Single changes to a nanobody directed at a small auxin up regulated protein

The target is a small auxin up regulated protein from Petrosaviidae, possibly a single domain of it, with the sequence: MGSRRGPSCKFESSETPKGYVPVLVVAGERSERFMLRVELFKHPFIVALLQRAAEEFGFQQRGVIRLPCDVEEFRRALLELS

The starting nanobody, numbered sequentially along its chain, is: QVQLVEYGGGSVQAGGYLRLSCVASGSTSSINSMGWYRQAPGKERELVASILRSGGTLYADSVKGRFTISRDNAKNTVYLQMNSLKPEDTAVYYCAASVRSPRSDVYWGQGTQVTVSS

This is the structural model for those sequences.
């Protein structure tokens, strides 16, 4: 690992643990950020939310994946999937 | 490991109905989510409906209000009731189950054909 770090390039990646993907769960004006293990993205429930997200929000090149789901329902589902 | 077998496919006229079933066997206590997917010729496989072990459900917008996913825990079976069928629903329907594990394995059935004629 050479000294390839530039003084201004260190910002977002330090907040995301390895093997996790940040998502923003959104319902109306409420939202909450979650960190999901990358393996969860193949579960039918998560696939359903990703499909819904593509139809509702479109695909964004930068930024956090948005999942259209009630926050408390998502929290409960996430505990069950883990 | 988990084995899944789909039943109930067939041919119906538009406006008709079908009920698919998916029977799970093997290490079924580890299943935490099941779903129905479908794939029409020349298209990518898409999620149709999902159900959590606790009973929470999600549907693709294209089937919401027409299809209902349900679960019979005693029989290790998941159903898809398909009402008001359209020619666009023609596809091979696959059952899938995800298990609680570090790798989050997903198991698939072999699929059942649904054909809706106008």
């Amino acid at each position: 690992m050479g000294s390839r770090r530039g003084p201004s390039c260190k910002f977002e990646s330090s907040e995301t643990p390895k093997g996790y993907v940040p998502v923003l769960v959104v319902a109306g004006e409420r939202s909450e950020r979650f960190m999901l293990r990358v393996e969860l993205f193949k579960h039918p429930f998560i696939v359903a939310l990703l499909q819904r997200a593509a139809e509702e929000f479109g695909f964004q090149q930068r930024g956090v994946i948005r999942l259209p789901c009630d926050v408390e329902e998502f929290r409960r589902a996430l505990l069950e999937l883990s | 490991q988990v084995q899944l077998v789909e039943y109930g496919g067939g041919s119906v006229q538009a406006g008709g109905y079908l009920r698919l079933s998916c029977v799970a066997s093997g290490s079924t206590s580890s299943i935490n989510s099941m779903g129905w997917y479908r794939q029409a010729p020349g298209k990518e496989r898409e999620l149709v409906a999902s159900i959590l072990r606790s009973g929470g459900t999600l549907y693709a917008d294209s089937v919401k209000g027409r299809f209902t996913i349900s679960r019979d825990n005693a029989k290790n079976t998941v159903y898809l009731q398909m009402n008001s069928l359209k020619p666009e629903d023609t596809a091979v329907y696959y059952c899938a189950a995800s298990v609680r594990s570090p790798r989050s394995d997903v198991y698939w059935g072999q699929g059942t054909q649904v054909t809706v004629s106008s």

All structures and binding effects here are model predictions, and experiments might show otherwise.

The S98L mutant is predicted to fall far short of the incumbent, which at this point is the starting design. In binder CDR3, S98 rests against target H43 and hydrogen bonds to it. With leucine, no reliable complex emerges. The larger side chain has no hydroxyl and probably crowds the histidine.

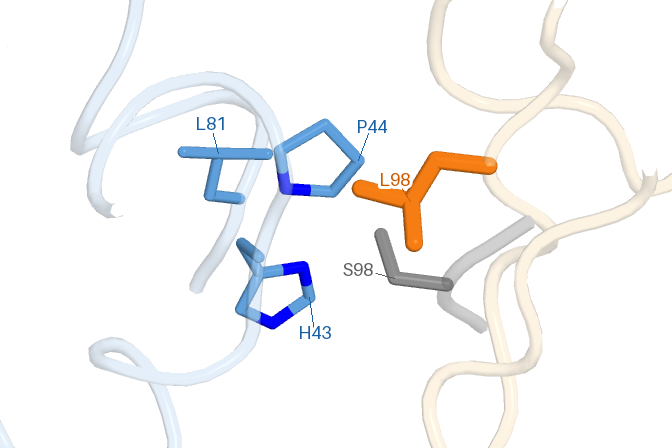
Close-up of S98L with target H43, P44 and L81, showing the old side chain in gray, the new one in orange and target residues in blue. Dashes in these pictures mark polar contacts in a single prediction; the text follows the consensus of the predictions, so the two can differ.

Versus the incumbent, the P102E mutant is probably an equally good binder. This CDR3 position hydrogen bonds to target R37 through its backbone, which glutamate does as well as proline. The new acid forms no salt bridge with the arginine. Elsewhere, binder S33 gains a hydrogen bond to the backbone of target F45, but the change is not kept.

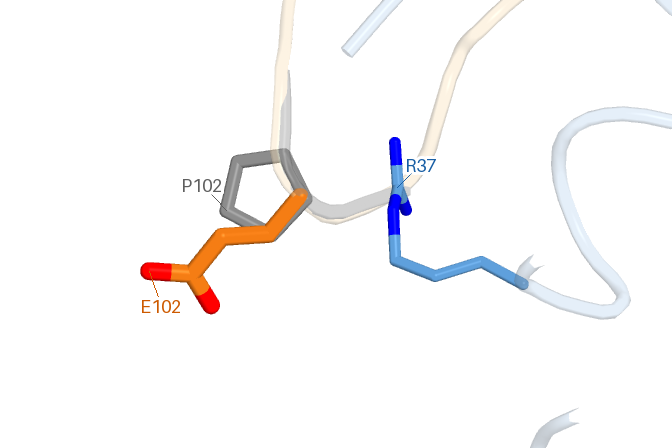
Close-up of P102E with target R37.

If the binder takes on S104P, its engagement with the target will likely be severely impaired. S104 in CDR3 lies against target E39, and the proline mutant has no dependable bound model. Proline restricts the backbone and removes its amide hydrogen, so it may prevent the loop from taking the shape it needs.

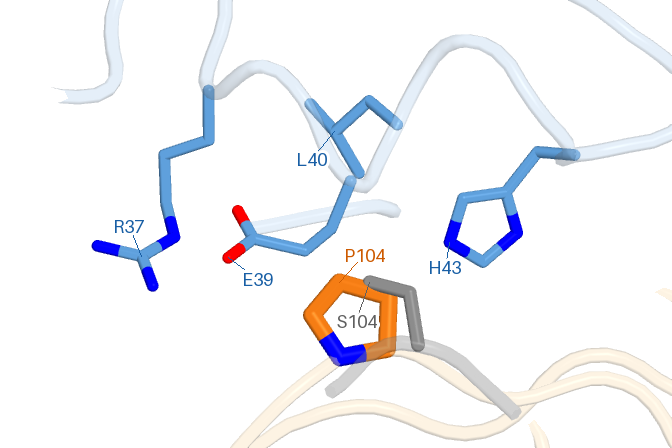
Close-up of S104P with target R37, E39, L40 and H43.

G35S probably makes a much worse binder. G35, at the end of CDR1, only grazes target P44, and serine leaves the complex without a well-defined arrangement. The absence of a side chain may be what lets P44 settle against the neighboring binder residues Y37 and S50.

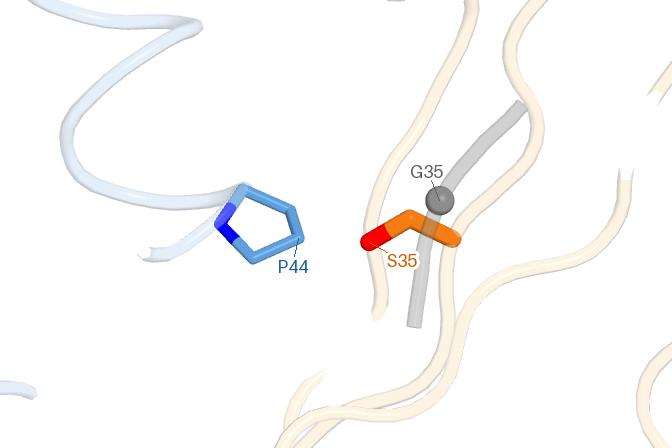
Close-up of G35S with target P44.

The change V99Y is predicted to loosen the binder's grip. In CDR3, V99 hardly reaches target H43, whereas Y99 hydrogen bonds to it through the backbone. Binder N32 gives up its hydrogen bonds to target H43 and the L81 backbone and instead rests on E80, bonding to its backbone, while binder S33 bonds to the target F45 backbone. This rearrangement of CDR1 may cost more than it returns.

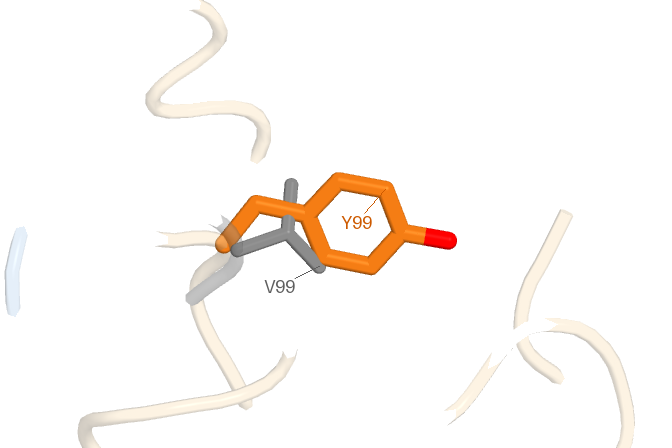
Close-up of V99Y, with no target residue near enough to be drawn.

Carrying G56M, the binder is probably stronger than the incumbent. G56 in CDR2 has no lasting contact with the target, but methionine reaches target F45 and E73. Its flexible, nonpolar side chain plausibly extends the cover over the phenylalanine ring. Binder L52 loses contact with target L81, and the bond from binder S33 to the F45 backbone appears again. This mutant becomes the incumbent.

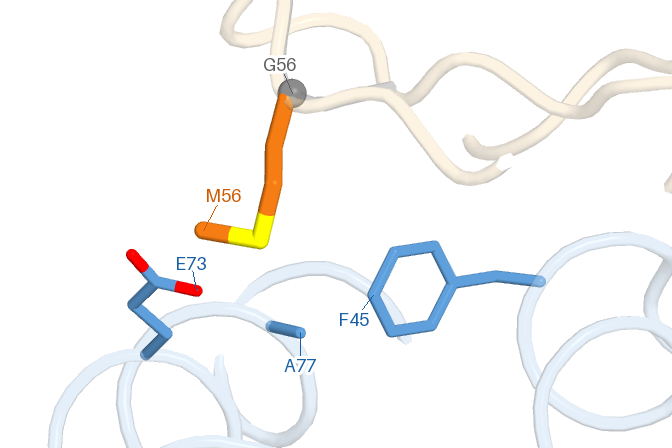
Close-up of G56M with target F45, E73 and A77.

The S98Y mutant is expected to underperform the incumbent by a wide margin. The serine's hydrogen bond and close fit with target H43 give way to a complex that cannot be modelled with confidence. Tyrosine has a hydroxyl yet fares like leucine, which points to size as the shared problem.

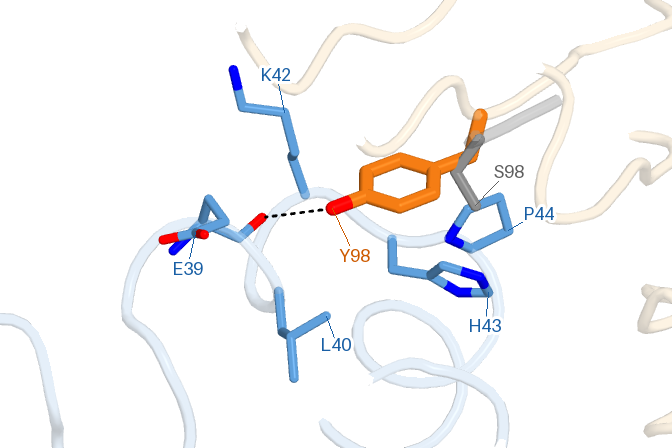
Close-up of S98Y with target E39, L40, K42, H43 and P44.

Against the incumbent, the S54E mutant is probably by far the weaker binder. S54 in CDR2 hydrogen bonds to target E80 through both its backbone and its side chain. Glutamate yields no credible bound structure, presumably because it replaces a hydrogen bond donor with a negative charge facing another one.

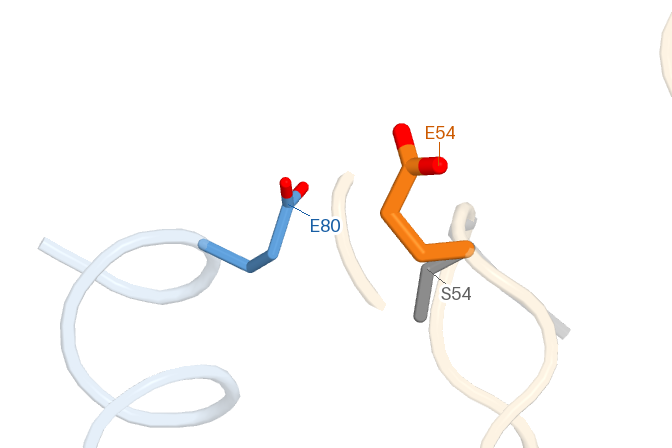
Close-up of S54E with target E80.

With Y59H, engagement with the target will likely be preserved. Tyrosine and histidine alike only brush target R52 from this CDR2 position, so little seems to depend on which ring is present. The backbone bond from binder P102 to target R37 disappears without an evident penalty. The incumbent stays.

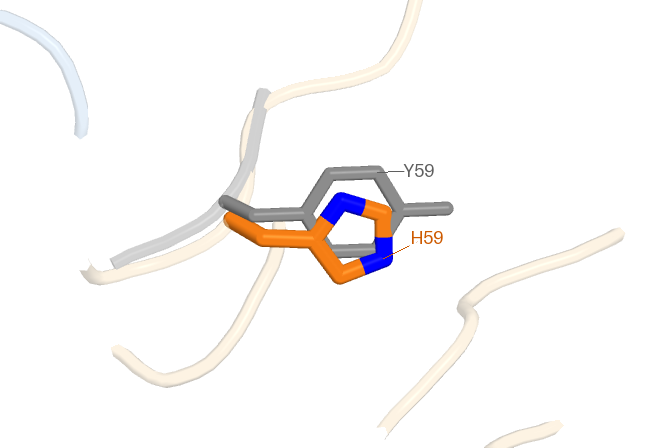
Close-up of Y59H, with no target residue within drawing range.

L58W is probably a strongly harmful change. L58 in CDR2 nestles against F45, A48 and L49, a nonpolar patch on a target helix. Tryptophan is also hydrophobic, but no trustworthy complex is obtained with it, suggesting that its rigid double ring is too large for the space.

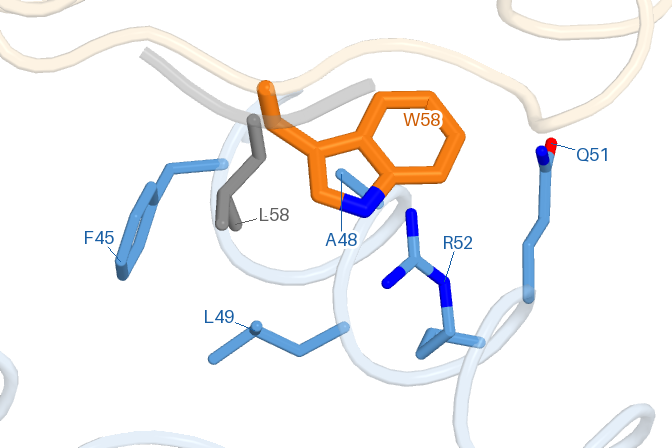
Close-up of L58W with target F45, A48, L49, Q51 and R52.

Altering the binder by S33D tightens its predicted grip. S33 in CDR1 offers only a hydrogen bond to the backbone of target F45. Aspartate keeps that bond, adds one to target H43, and fits against H43, P44, F45 and L81, while binder N32 surrenders its own bond to H43. A carboxylate suits the start of a helix, where backbone amides lack partners, and this may explain the gain. The incumbent is now S33D/G56M.

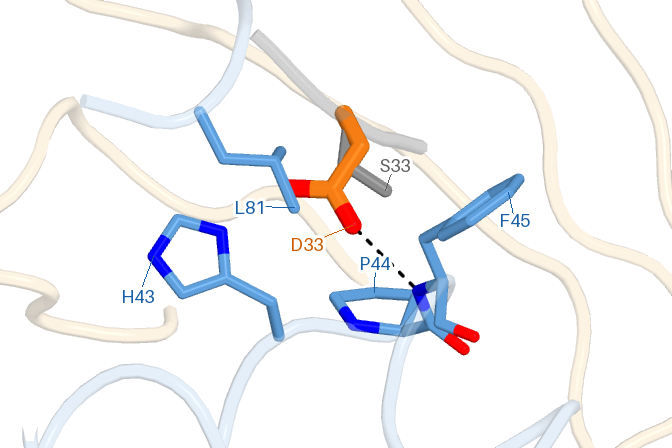
Close-up of S33D with target H43, P44, F45 and L81.

Carrying S101R, the binder is probably no different in strength from the incumbent. S101 in CDR3 makes a backbone-to-backbone hydrogen bond with target L81 and touches the terminal S82. Arginine instead lies against target R37, bringing two positive charges close together. The new packing may offset the repulsion and the lost contacts. Serine is retained.

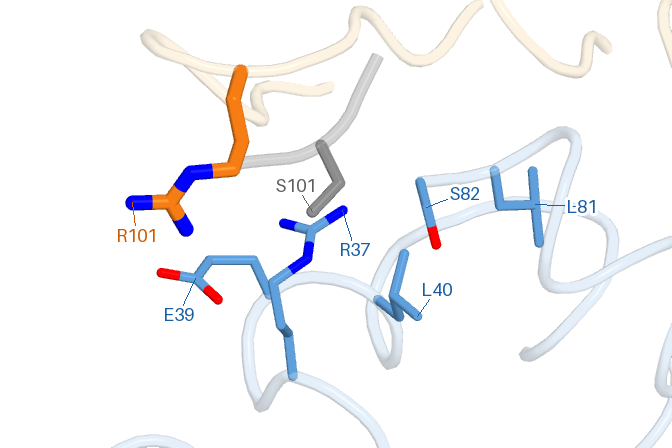
Close-up of S101R with target R37, E39, L40, L81 and S82.

The S101K mutant's predicted binding parallels that of the incumbent. Lysine also gives up the contacts with target L81 and S82, and it scarcely meets R37. Since it breaks even with almost nothing in exchange, the simpler reading of both mutants is that the serine's contacts matter little. The incumbent is unchanged.

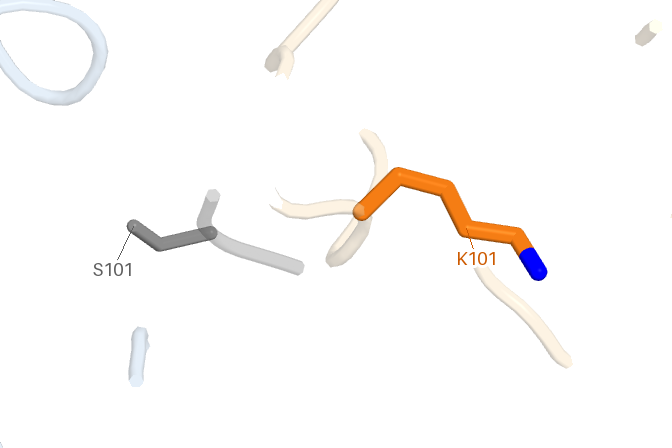
Close-up of S101K, with the old binder laid onto the new pose and no target residue near enough to be drawn.

Versus the incumbent, the S98G mutant is probably the stronger binder. Glycine forfeits the serine's hydrogen bond to target H43 and only skims H43 and P44, but the rest of CDR3 adjusts. Binder S104 trades a side-chain bond to H43 for a backbone one, V106 settles on H43, and R100 bonds to the backbone of target S82. Together with the leucine and tyrosine results, this suggests that room matters more at position 98 than a hydroxyl does. S33D/G56M/S98G becomes the incumbent.

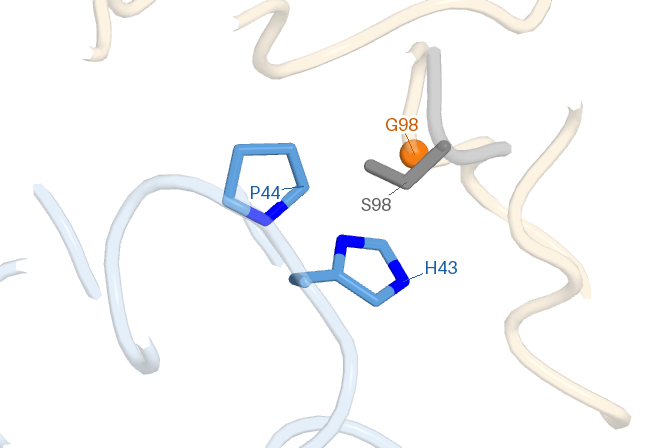
Close-up of S98G with target H43 and P44.

If the binder takes on P102N, its engagement will likely stay as it is. Asparagine maintains the backbone hydrogen bond to target R37, just as glutamate does, consistent with a contact that is largely indifferent to the side chain. Proline remains in place.

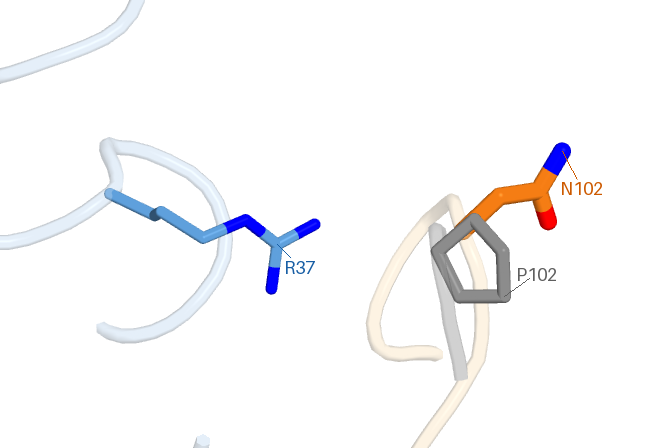
Close-up of P102N with target R37.

L58P probably gives a worse binder. Proline still meets target F45 and A48 but no longer reaches L49, and binder R100 loses its bond to the target S82 backbone. The short ring seems to underfill the patch that tryptophan overfills, and it may also strain the binder's strand. Leucine stays.

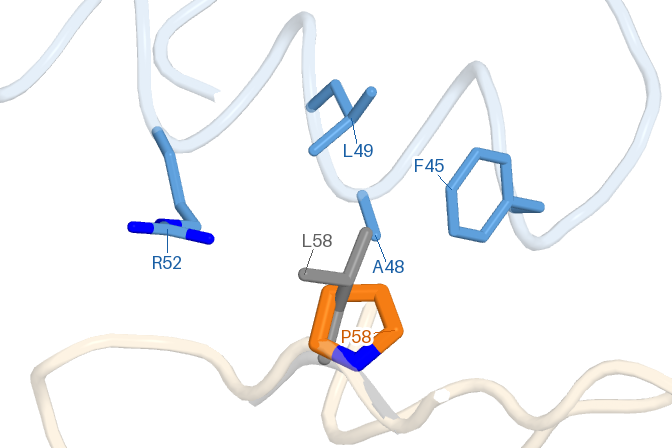
Close-up of L58P with target F45, A48, L49 and R52.

The change S50D is expected to loosen the binder's grip greatly. S50 in CDR2 sits against target P44, and aspartate leaves no convincing model of the complex. Unlike at position 33, the carboxylate would probably be buried against nonpolar surface, with nothing to replace the water it sheds.

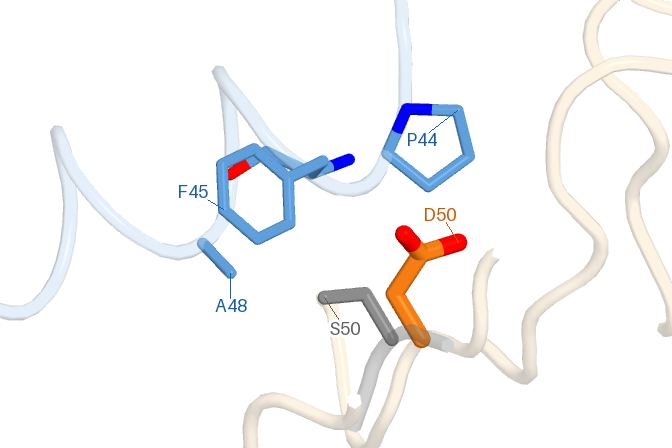
Close-up of S50D with target P44, F45 and A48.

Carrying S104H, the binder probably matches the incumbent. S104 lies against target E39 and H43, with a backbone bond to H43. Histidine keeps both neighbors, adds target L40, bonds to H43 through its side chain and redirects the backbone bond to target K42. Binder V106 meanwhile loses contact with H43, which may cancel the gain. The position evidently has room for a ring, so the trouble with proline more likely lies in the backbone. The change is not adopted.

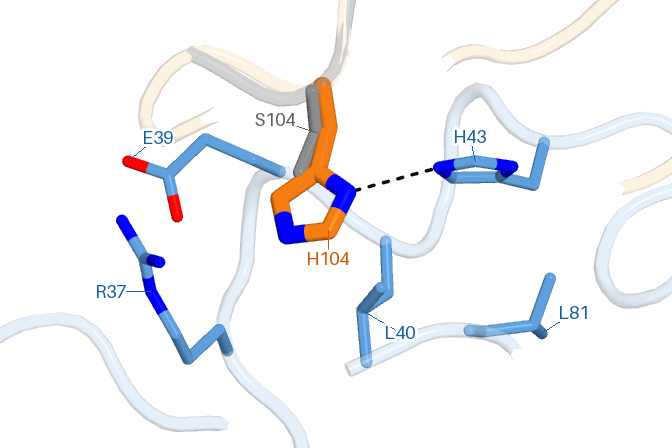
Close-up of S104H with target R37, E39, L40, H43 and L81.

The L52I mutant is predicted to underperform the incumbent. L52 in CDR2 bridges two target helices, touching F45 on one and A77, E80 and L81 on the other. Isoleucine misses L81, and the bond from binder R100 to the target S82 backbone is lost too. Branching closer to the backbone probably fits this groove less well, so leucine is kept.

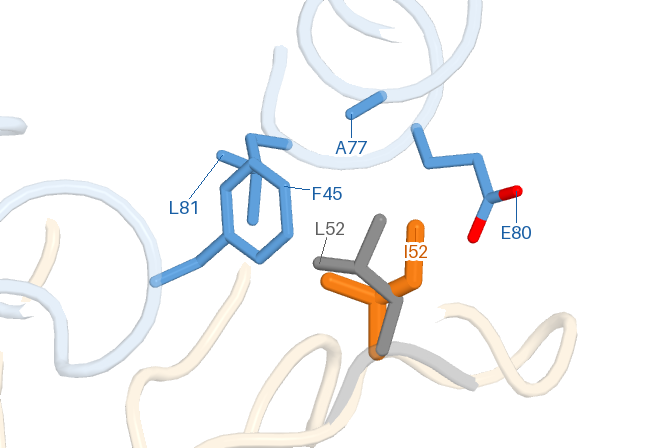
Close-up of L52I with target F45, A77, E80 and L81.

The best design overall is S33D/G56M/S98G, which has a confidently modelled interface and is predicted to bind far better than the start. Its sequence is: QVQLVEYGGGSVQAGGYLRLSCVASGSTSSINDMGWYRQAPGKERELVASILRSGMTLYADSVKGRFTISRDNAKNTVYLQMNSLKPEDTAVYYCAAGVRSPRSDVYWGQGTQVTVSS

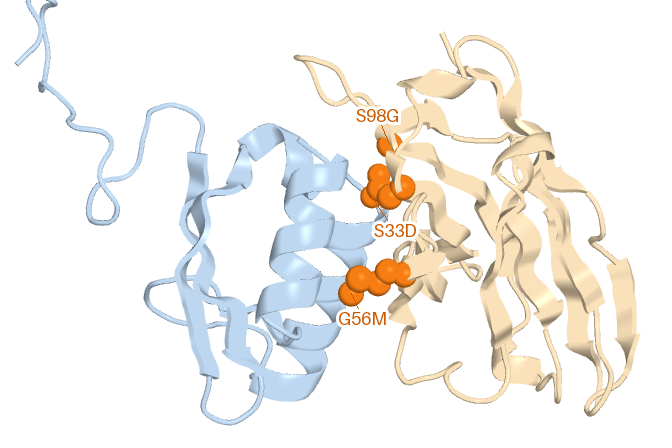
The whole final complex, with the target in pale blue, the binder in pale orange and the side chains that differ from the start as orange spheres.

The predictions favor a binder that closely surrounds target H43, P44 and F45 and the adjoining helix bearing E80 and L81. The nonpolar surface around F45 is best served by leucines at binder positions 52 and 58 and a methionine at 56, while framework Y37 and L47, not varied here, cover target P44, V47 and A48. The favored polar residues are an aspartate at binder position 33, bonding to target H43 and the F45 backbone, and a serine at 54, bonding to target E80. Near H43 and P44, the models prefer glycine at binder positions 35 and 98 and a small, uncharged residue at 50.

The predictions argue against bulk at binder position 98, even a serine at 35, acids at 50 or 54, tyrosine at 99, proline at 104, and reshaping the leucines to isoleucine at 52 or to tryptophan or proline at 58. Binder positions 59, 101 and 102 tolerate the replacements tried, as does 104 with histidine, but none of these brings a predicted gain.